Designing a minibinder for a CHAD domain-containing protein

The starting design is a 91-residue helical minibinder that rests its first two helices against a helical, positively charged face of its target, a CHAD domain-containing protein from Flavobacteriales.

Target: MKIESIVTIKKELQHLPMEDLLALCLRLGKFKKENKALLTYLLFESHDEDGYIASVKSTLDELFEGMNTDSYFYMKKTIRKILRQIRVYSRYSNKKTTEVELLLYFCERLNQLKPSIHRNRTLSNLYERQIISIKKKISVLHEDLQYDYNLQLQDLRQ

Starting design: GPDDEAFEAIIDDLLAEVAEAKQARKAAKENGNEEKFAEAQDEIFDLFAEIHEIQSQIEDPKLRKAFKRILGRKAKEKGLEEEMQAFIKSQ

Structure prediction before any mutation:
Amino acid sequence: MKIESIVTIKKELQHLPMEDLLALCLRLGKFKKENKALLTYLLFESHDEDGYIASVKSTLDELFEGMNTDSYFYMKKTIRKILRQIRVYSRYSNKKTTEVELLLYFCERLNQLKPSIHRNRTLSNLYERQIISIKKKISVLHEDLQYDYNLQLQDLRQ
Amino acid sequence: GPDDEAFEAIIDDLLAEVAEAKQARKAAKENGNEEKFAEAQDEIFDLFAEIHEIQSQIEDPKLRKAFKRILGRKAKEKGLEEEMQAFIKSQ
């Protein structure tokens, strides 16, 4: 089966009546939970990006607070899950700054964990890779935003 | 962008985590622990997602191609090709 281009799909969608478009959107939402989550963002969150970011941070806080810290093995599993959530929530947004803010928050919370993630090679390397990635993501933002985010990043690099 | 030696170090580090997660997945299957199996599978995909993100951030096409080549070679050496292909298909 050939997968059509977005341009071709758009042409076909433009000919559909509203009720057929609604049915298509609902079927996409039912097909995968990620599609339903994207529809939720687009319909209910995209108009208040700061509120969206605050809501995501609250969700991340719950994951951090529920983390099993008895060993670095268990901590790593939760840290990876949190990082995946950040990537998923960032993909729903149109704003380039959302991922930067969530990753900066993630690194801030990582630094607060006990036992320290910096005593474990795998978690220390994960942290440093995020610092590098954040720097790259900041570099493509408008210059005014770069200055403020780079200050926050500098505090994370110790 | 980092040179080939830096790419190998990053890839070795992340693939070592994949190998660890693959062992955890195998143990979960042998014990019939569906929850731990799913957790290990998610971790394998999360690690390849991070590798893919690093690759995509390499602006120089020659360096990006070198990264991909090193990744493929190292994944083969470590017996992780099936896991990598499963991730690619899931994208």

In binder helix 1, Asp13, Glu17 and Glu20 form salt bridges across target Lys76, Arg80 and Arg129. In helix 2, Asp42 and Asp46 pair with target Arg84, Glu50 bridges target Arg80 and Arg129, and Gln57 reaches target Ser133 and Lys136. All structures and outcomes here come from computation, not measurement. Each trial substitutes binder residues in the running best and is compared with it.

Trial 1. How would you describe the impact of Glu20Val + Asp46Glu on binding?

Result: Strongly negative, the prediction says. Valine cannot keep Glu20's salt bridge to target Lys76, while glutamate lengthens the side chain that paired with target Arg84. No reliable pose emerges, and either change could be responsible.

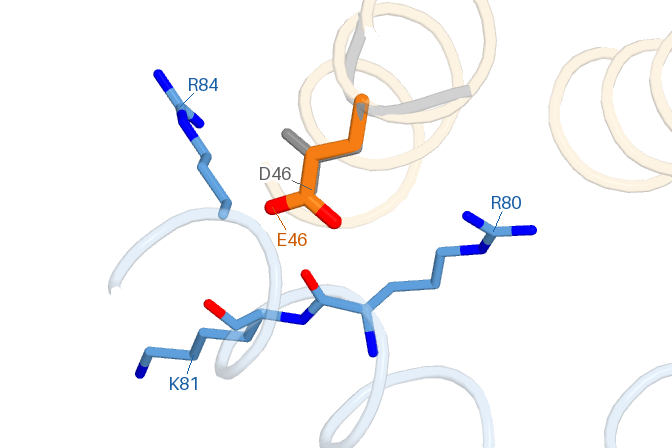
Asp46Glu is overlaid on the earlier pose near target Arg80, Lys81 and Arg84, with the old side chain gray, the new one orange and the target blue. In every panel, a dashed line is a polar contact in that particular model; only those that persist from model to model count as bonds in the text.

Trial 2. What is the binding outcome of Lys36Tyr + Ala49Arg?

Result: Essentially unchanged predicted binding. In helix 2, Ala49 only grazes target Arg87, and neither new side chain makes a lasting contact. The starting design remains the running best.

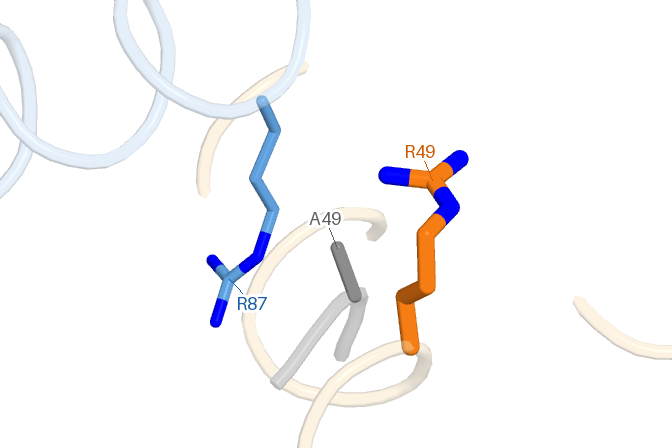
Ala49Arg is shown with target Arg87.

Trial 3. How does predicted affinity change with Glu17Met + Asp46Glu?

Result: It falls sharply, with no dependable pose. Methionine lacks the charge that paired Glu17 with target Arg80 and Arg129. Asp46Glu also appears in trial 1, which makes it a suspect, but it is never tested alone.

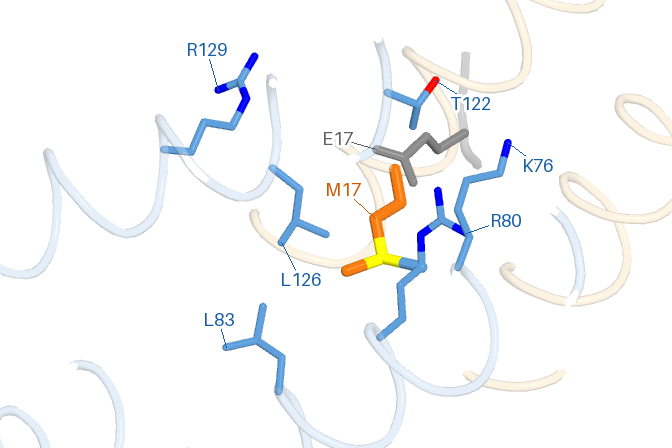
Glu17Met is shown among target Lys76, Arg80, Thr122 and Arg129.

Trial 4. Would Glu50Met + Gln57Lys be a step backward for this binder?

Result: Yes, predicted binding worsens greatly, and the binder cannot be placed with confidence. Methionine removes the acid between target Arg80 and Arg129, while lysine puts a positive charge where Gln57 met target Lys136. Both plausibly clash with the needs of a basic surface.

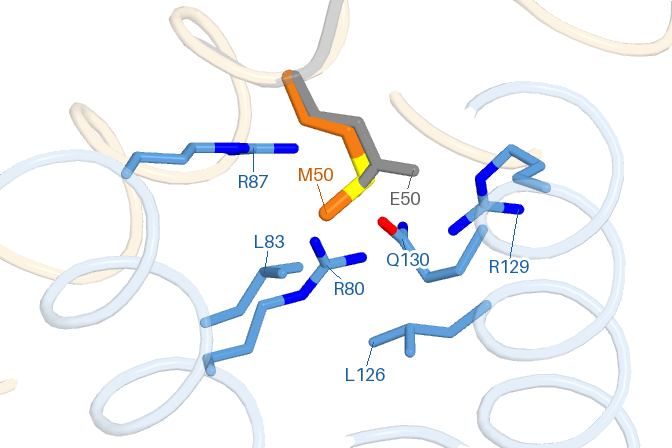
Glu50Met is overlaid on the earlier pose near target Arg80, Arg129 and Gln130.

Trial 5. What impact does Ala9Gln + Asp42Gln + Glu53Gln have on binding?

Result: Strongly positive in the model, making this the running best. Gln9 gives helix 1 new packing on target Arg121, and Gln42 lies against target Arg84 in place of a salt bridge. Glu53 bonded to target Ser133 and Lys137 but sat near the like-charged target Glu99, whereas Gln53 hydrogen-bonds to target Gln130. Relief of that repulsion may help, though no substitution can be credited alone. The pose also shifts: binder Asp13, Leu14 and Glu17 let go of target Arg129, and binder Glu43 pairs with target Lys77.

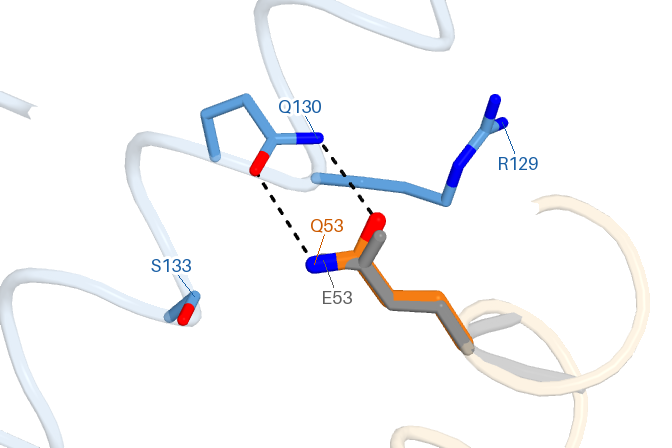
Glu53Gln is shown near target Arg129, Gln130 and Ser133, with the old binder overlaid on the new pose.

Trial 6. How would you characterise binding after Glu17Asp + Gln57Leu?

Result: Predicted to be about the same, so neither is kept. The shorter Asp17 retains salt bridges to target Lys76 and Arg80 but loses packing on the lysine. Leu57 gives up a hydrogen bond to the backbone of target Arg129 and rests against that residue and target Lys136.

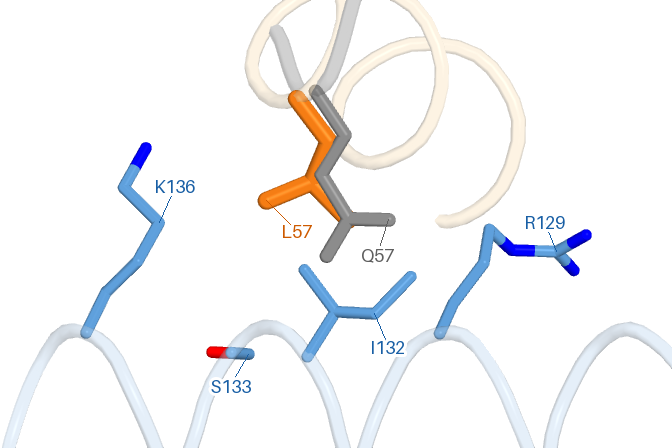
Gln57Leu is shown with target Arg129, Ile132, Ser133 and Lys136.

Trial 7. What happens to predicted affinity with Asp13Leu + Glu50Ala + Ile54Phe?

Result: It drops steeply, and no trustworthy pose remains. The acids that paired with target Arg121, Arg80 and Arg129 are removed, and a bulky ring replaces Ile54 against target Arg129. Lost charge pairing is a likely cause, though crowding may contribute.

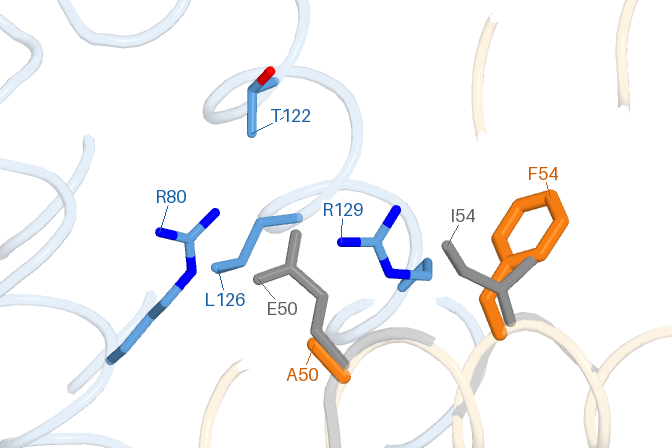
Glu50Ala and Ile54Phe are overlaid on the earlier pose near target Arg80, Leu126 and Arg129.

Trial 8. Would Ile10Gln + Gln57Leu set the binder back?

Result: No, it is a predicted step forward and becomes the running best. Ile10 had no stable contact, but Gln10 packs on target Asn125 and hydrogen-bonds to target Arg129. Leu57 lays its nonpolar side chain against target Arg129, Ile132 and Ser133, and binder Glu50 gains packing on target Leu126. Trial 6 hints that Gln10 matters here, although Asp17 could have masked a benefit from leucine there.

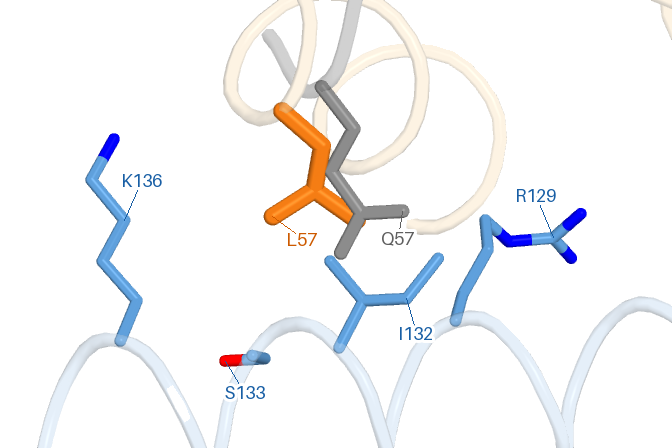
Gln57Leu is shown beside target Arg129, Ile132, Ser133 and Lys136.

Trial 9. How would you describe the impact of Gln10Asp + Gln42Asp + Gln53Ser?

Result: Negative for predicted binding. Asp10 gains a salt bridge to target Arg129, but Asp42 hardly reaches target Arg84, Ser53 loses the hydrogen bond to target Gln130, and binder Gln9 leaves target Arg121. Glutamine's reach may matter more here than added charge.

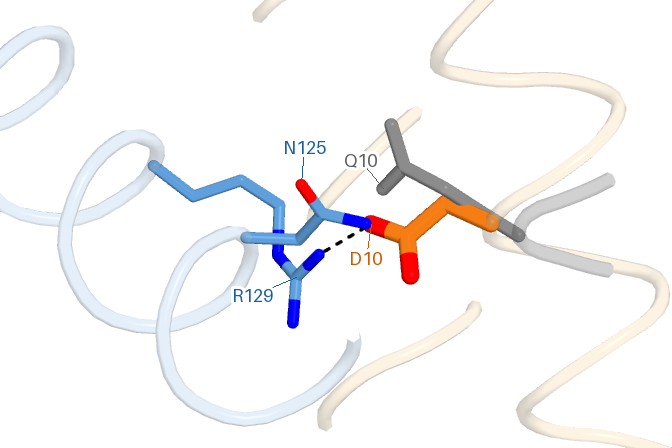
Gln10Asp is shown with target Asn125 and Arg129.

Trial 10. What is the binding outcome of Glu39Asp + Glu59Asp?

Result: Little change in computed binding, and the running best stays. Position 39 makes no persistent contact with either acid. In the loop after helix 2, Asp59 preserves the salt bridge to target Lys136, suggesting that either length serves.

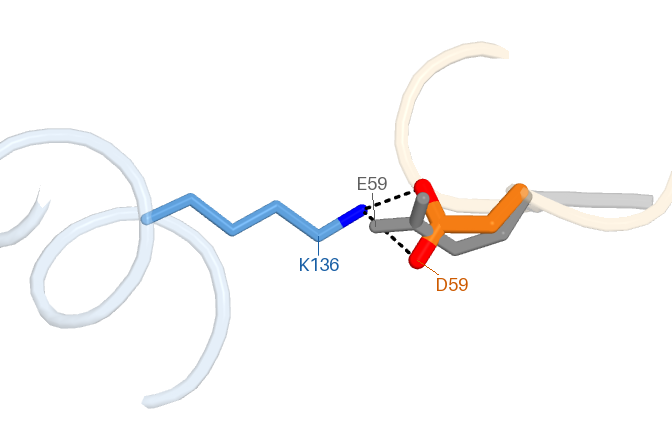
Glu59Asp is shown with target Lys136.

Trial 11. How does predicted affinity respond to Asp46Asn + Glu50Ser + Leu57Phe?

Result: It falls a long way, and the binder adopts a different pose. Asn46 and Ser50 hydrogen-bond to target Arg84, while Phe57 moves to target Arg87, Val88 and Arg91. The old salt bridges from positions 46 and 50 are gone, suggesting that these acids hold helix 2 in register.

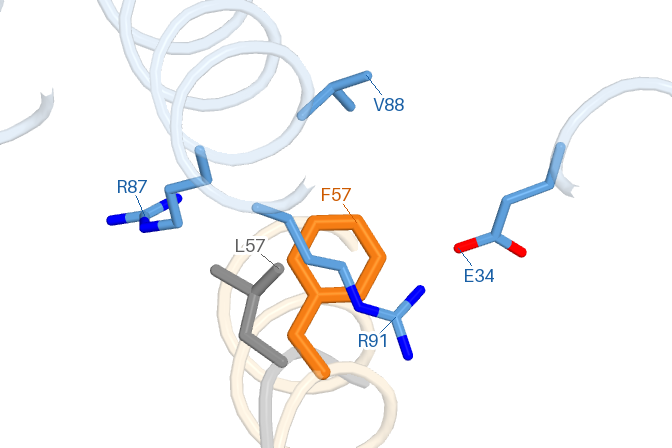
Leu57Phe is shown near target Arg87, Val88 and Arg91, with the old binder overlaid on the new pose.

Trial 12. Would Leu14Met + Leu47Thr be a step backward?

Result: Yes, a large one in the prediction. Leu47 packed against target Arg80, which the smaller threonine only brushes. Position 14 makes little contact either way, yet nearby binder Gln9 and Gln10 lose their hold. The leucines may help support the two helices together.

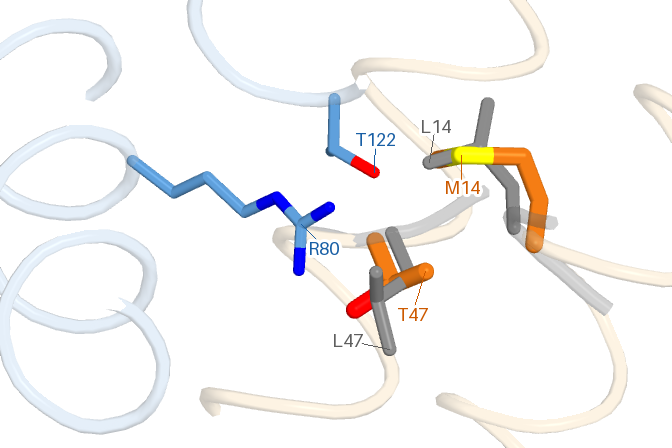
Leu47Thr and Leu14Met are shown with target Arg80 and Thr122.

Trial 13. What impact does Gln42Tyr + Leu57Phe have on binding?

Result: Negligible, most likely, by the prediction, so neither is carried forward. Tyr42 still packs on target Arg84, and Phe57 keeps leucine's partners while reaching target Lys136, though some packing is lost elsewhere. Phenylalanine alone therefore seems unlikely to explain trial 11.

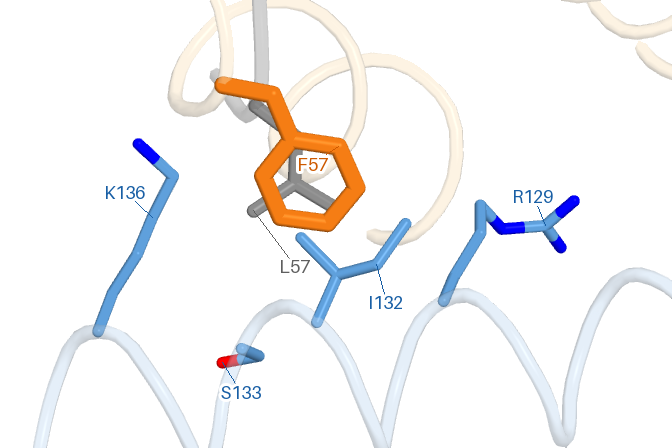
Leu57Phe is shown with target Arg129, Ile132, Ser133 and Lys136.

Trial 14. How would you characterise binding after Ile54Asp + Ser56Met?

Result: Severely impaired, as modelled. Asp54 adds a salt bridge to target Arg129, but binder Gln10 loses its contacts with that arginine and target Asn125. Met56 loses serine's faint contact with target Lys136. The new charge may disturb an arrangement that isoleucine supported.

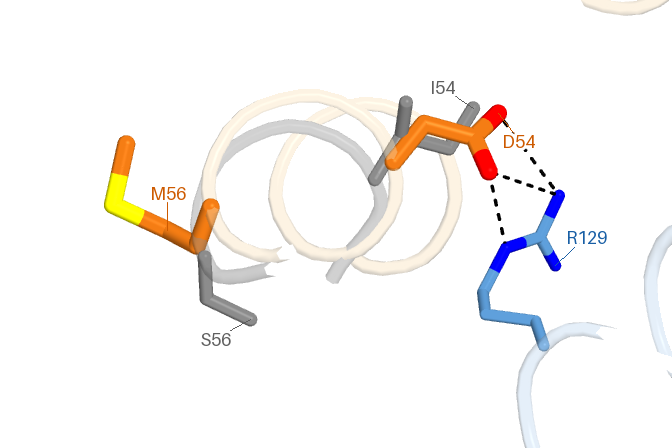
Ile54Asp and Ser56Met are shown with target Arg129.

Trial 15. What happens to predicted affinity with Asp13Gln + Ile54Thr + Glu59Leu?

Result: It declines steeply. Gln13 and Leu59 give up salt bridges to target Arg121 and Lys136, respectively, and Thr54 no longer packs on target Arg129. Binder Gln9 also slips off target Arg121. The losses span the interface, so their shares cannot be separated.

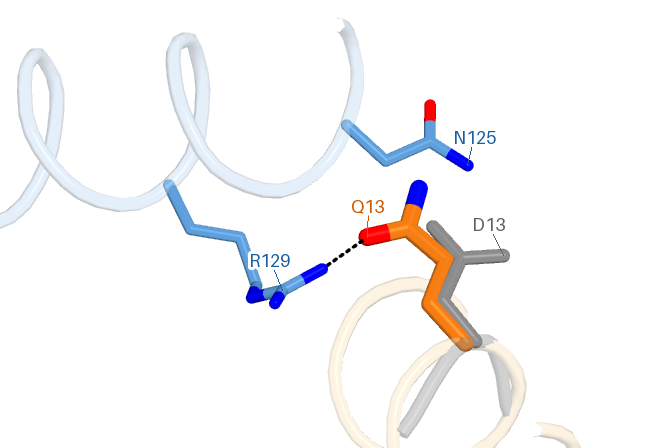
Asp13Gln is shown near target Asn125 and Arg129, with the old binder overlaid on the new pose.

Trial 16. Would Ala21Ser + Lys78Arg set the binder back?

Result: No, the prediction is more like standing still, and the running best stays. These positions, in helices 1 and 3, have no sustained target contact before or after.

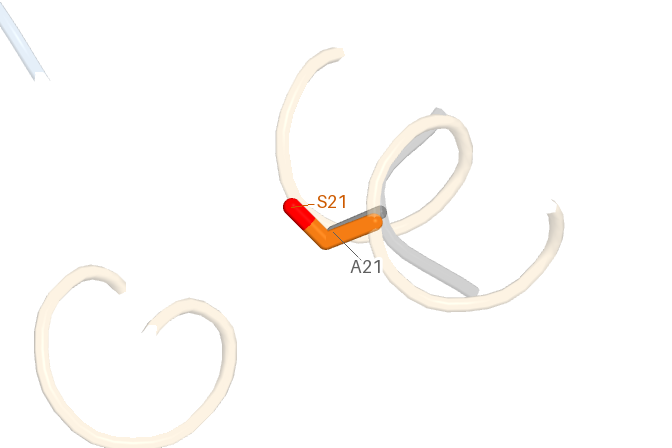
Ala21Ser is shown, with no target residue close enough to draw.

Trial 17. How would you describe the impact of Glu20Tyr + Glu43Lys?

Result: Strongly negative for predicted binding, with no credible pose. Glu20 has no regular contact in the running best, but Glu43 pairs with target Lys77. Reversing that charge probably creates repulsion, although a role for the tyrosine cannot be excluded.

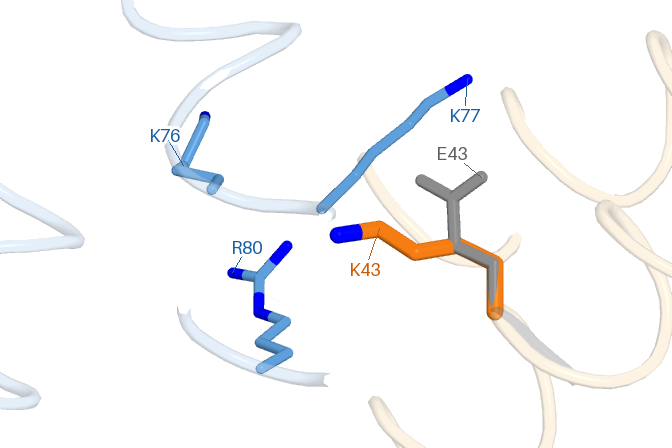
Glu43Lys is overlaid on the earlier pose near target Lys76, Lys77 and Arg80.

The best design overall comes from trial 8 and carries Ala9Gln + Ile10Gln + Asp42Gln + Glu53Gln + Gln57Leu. Its interface is modelled with confidence, and its predicted binding is far better than that of the start.

Final design: GPDDEAFEQQIDDLLAEVAEAKQARKAAKENGNEEKFAEAQQEIFDLFAEIHQIQSLIEDPKLRKAFKRILGRKAKEKGLEEEMQAFIKSQ

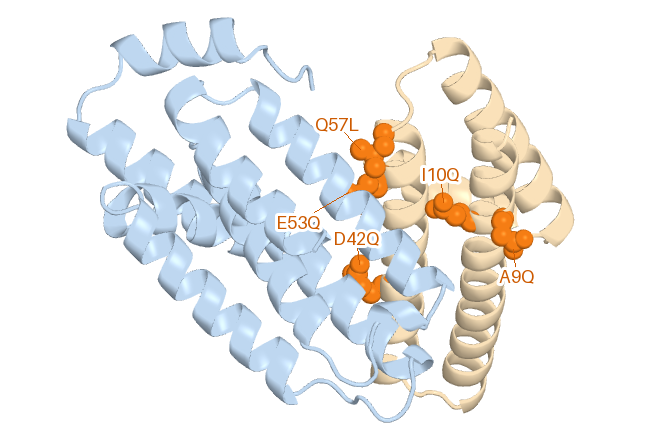
The final complex shows the target in pale blue and the binder in pale orange, with side chains that differ from the start as orange spheres.

For this target, the predictions favor well-placed acids: binder Asp13 against target Arg121, Glu17 against Lys76 and Arg80, Glu43 against Lys77, Asp46 against Arg84, Glu50 between Arg80 and Arg129, and Glu59 against Lys136. Aspartate appears acceptable at binder positions 17 and 59. Hydrophobic binder residues Leu47, Ile54 and Leu57 supply packing along target Arg80 and Arg129. Around them, the predictions favor glutamine at binder positions 9, 10, 42 and 53, with room for aromatic rings at 42 and 57.

Because substitutions come in groups, the cautions are inferences. The predictions argue against removing or reversing the paired acids, lengthening Asp46, placing lysine at binder position 57, or putting small polar residues at 47 and 54. Even on this basic surface, an extra salt bridge does not guarantee better predicted binding.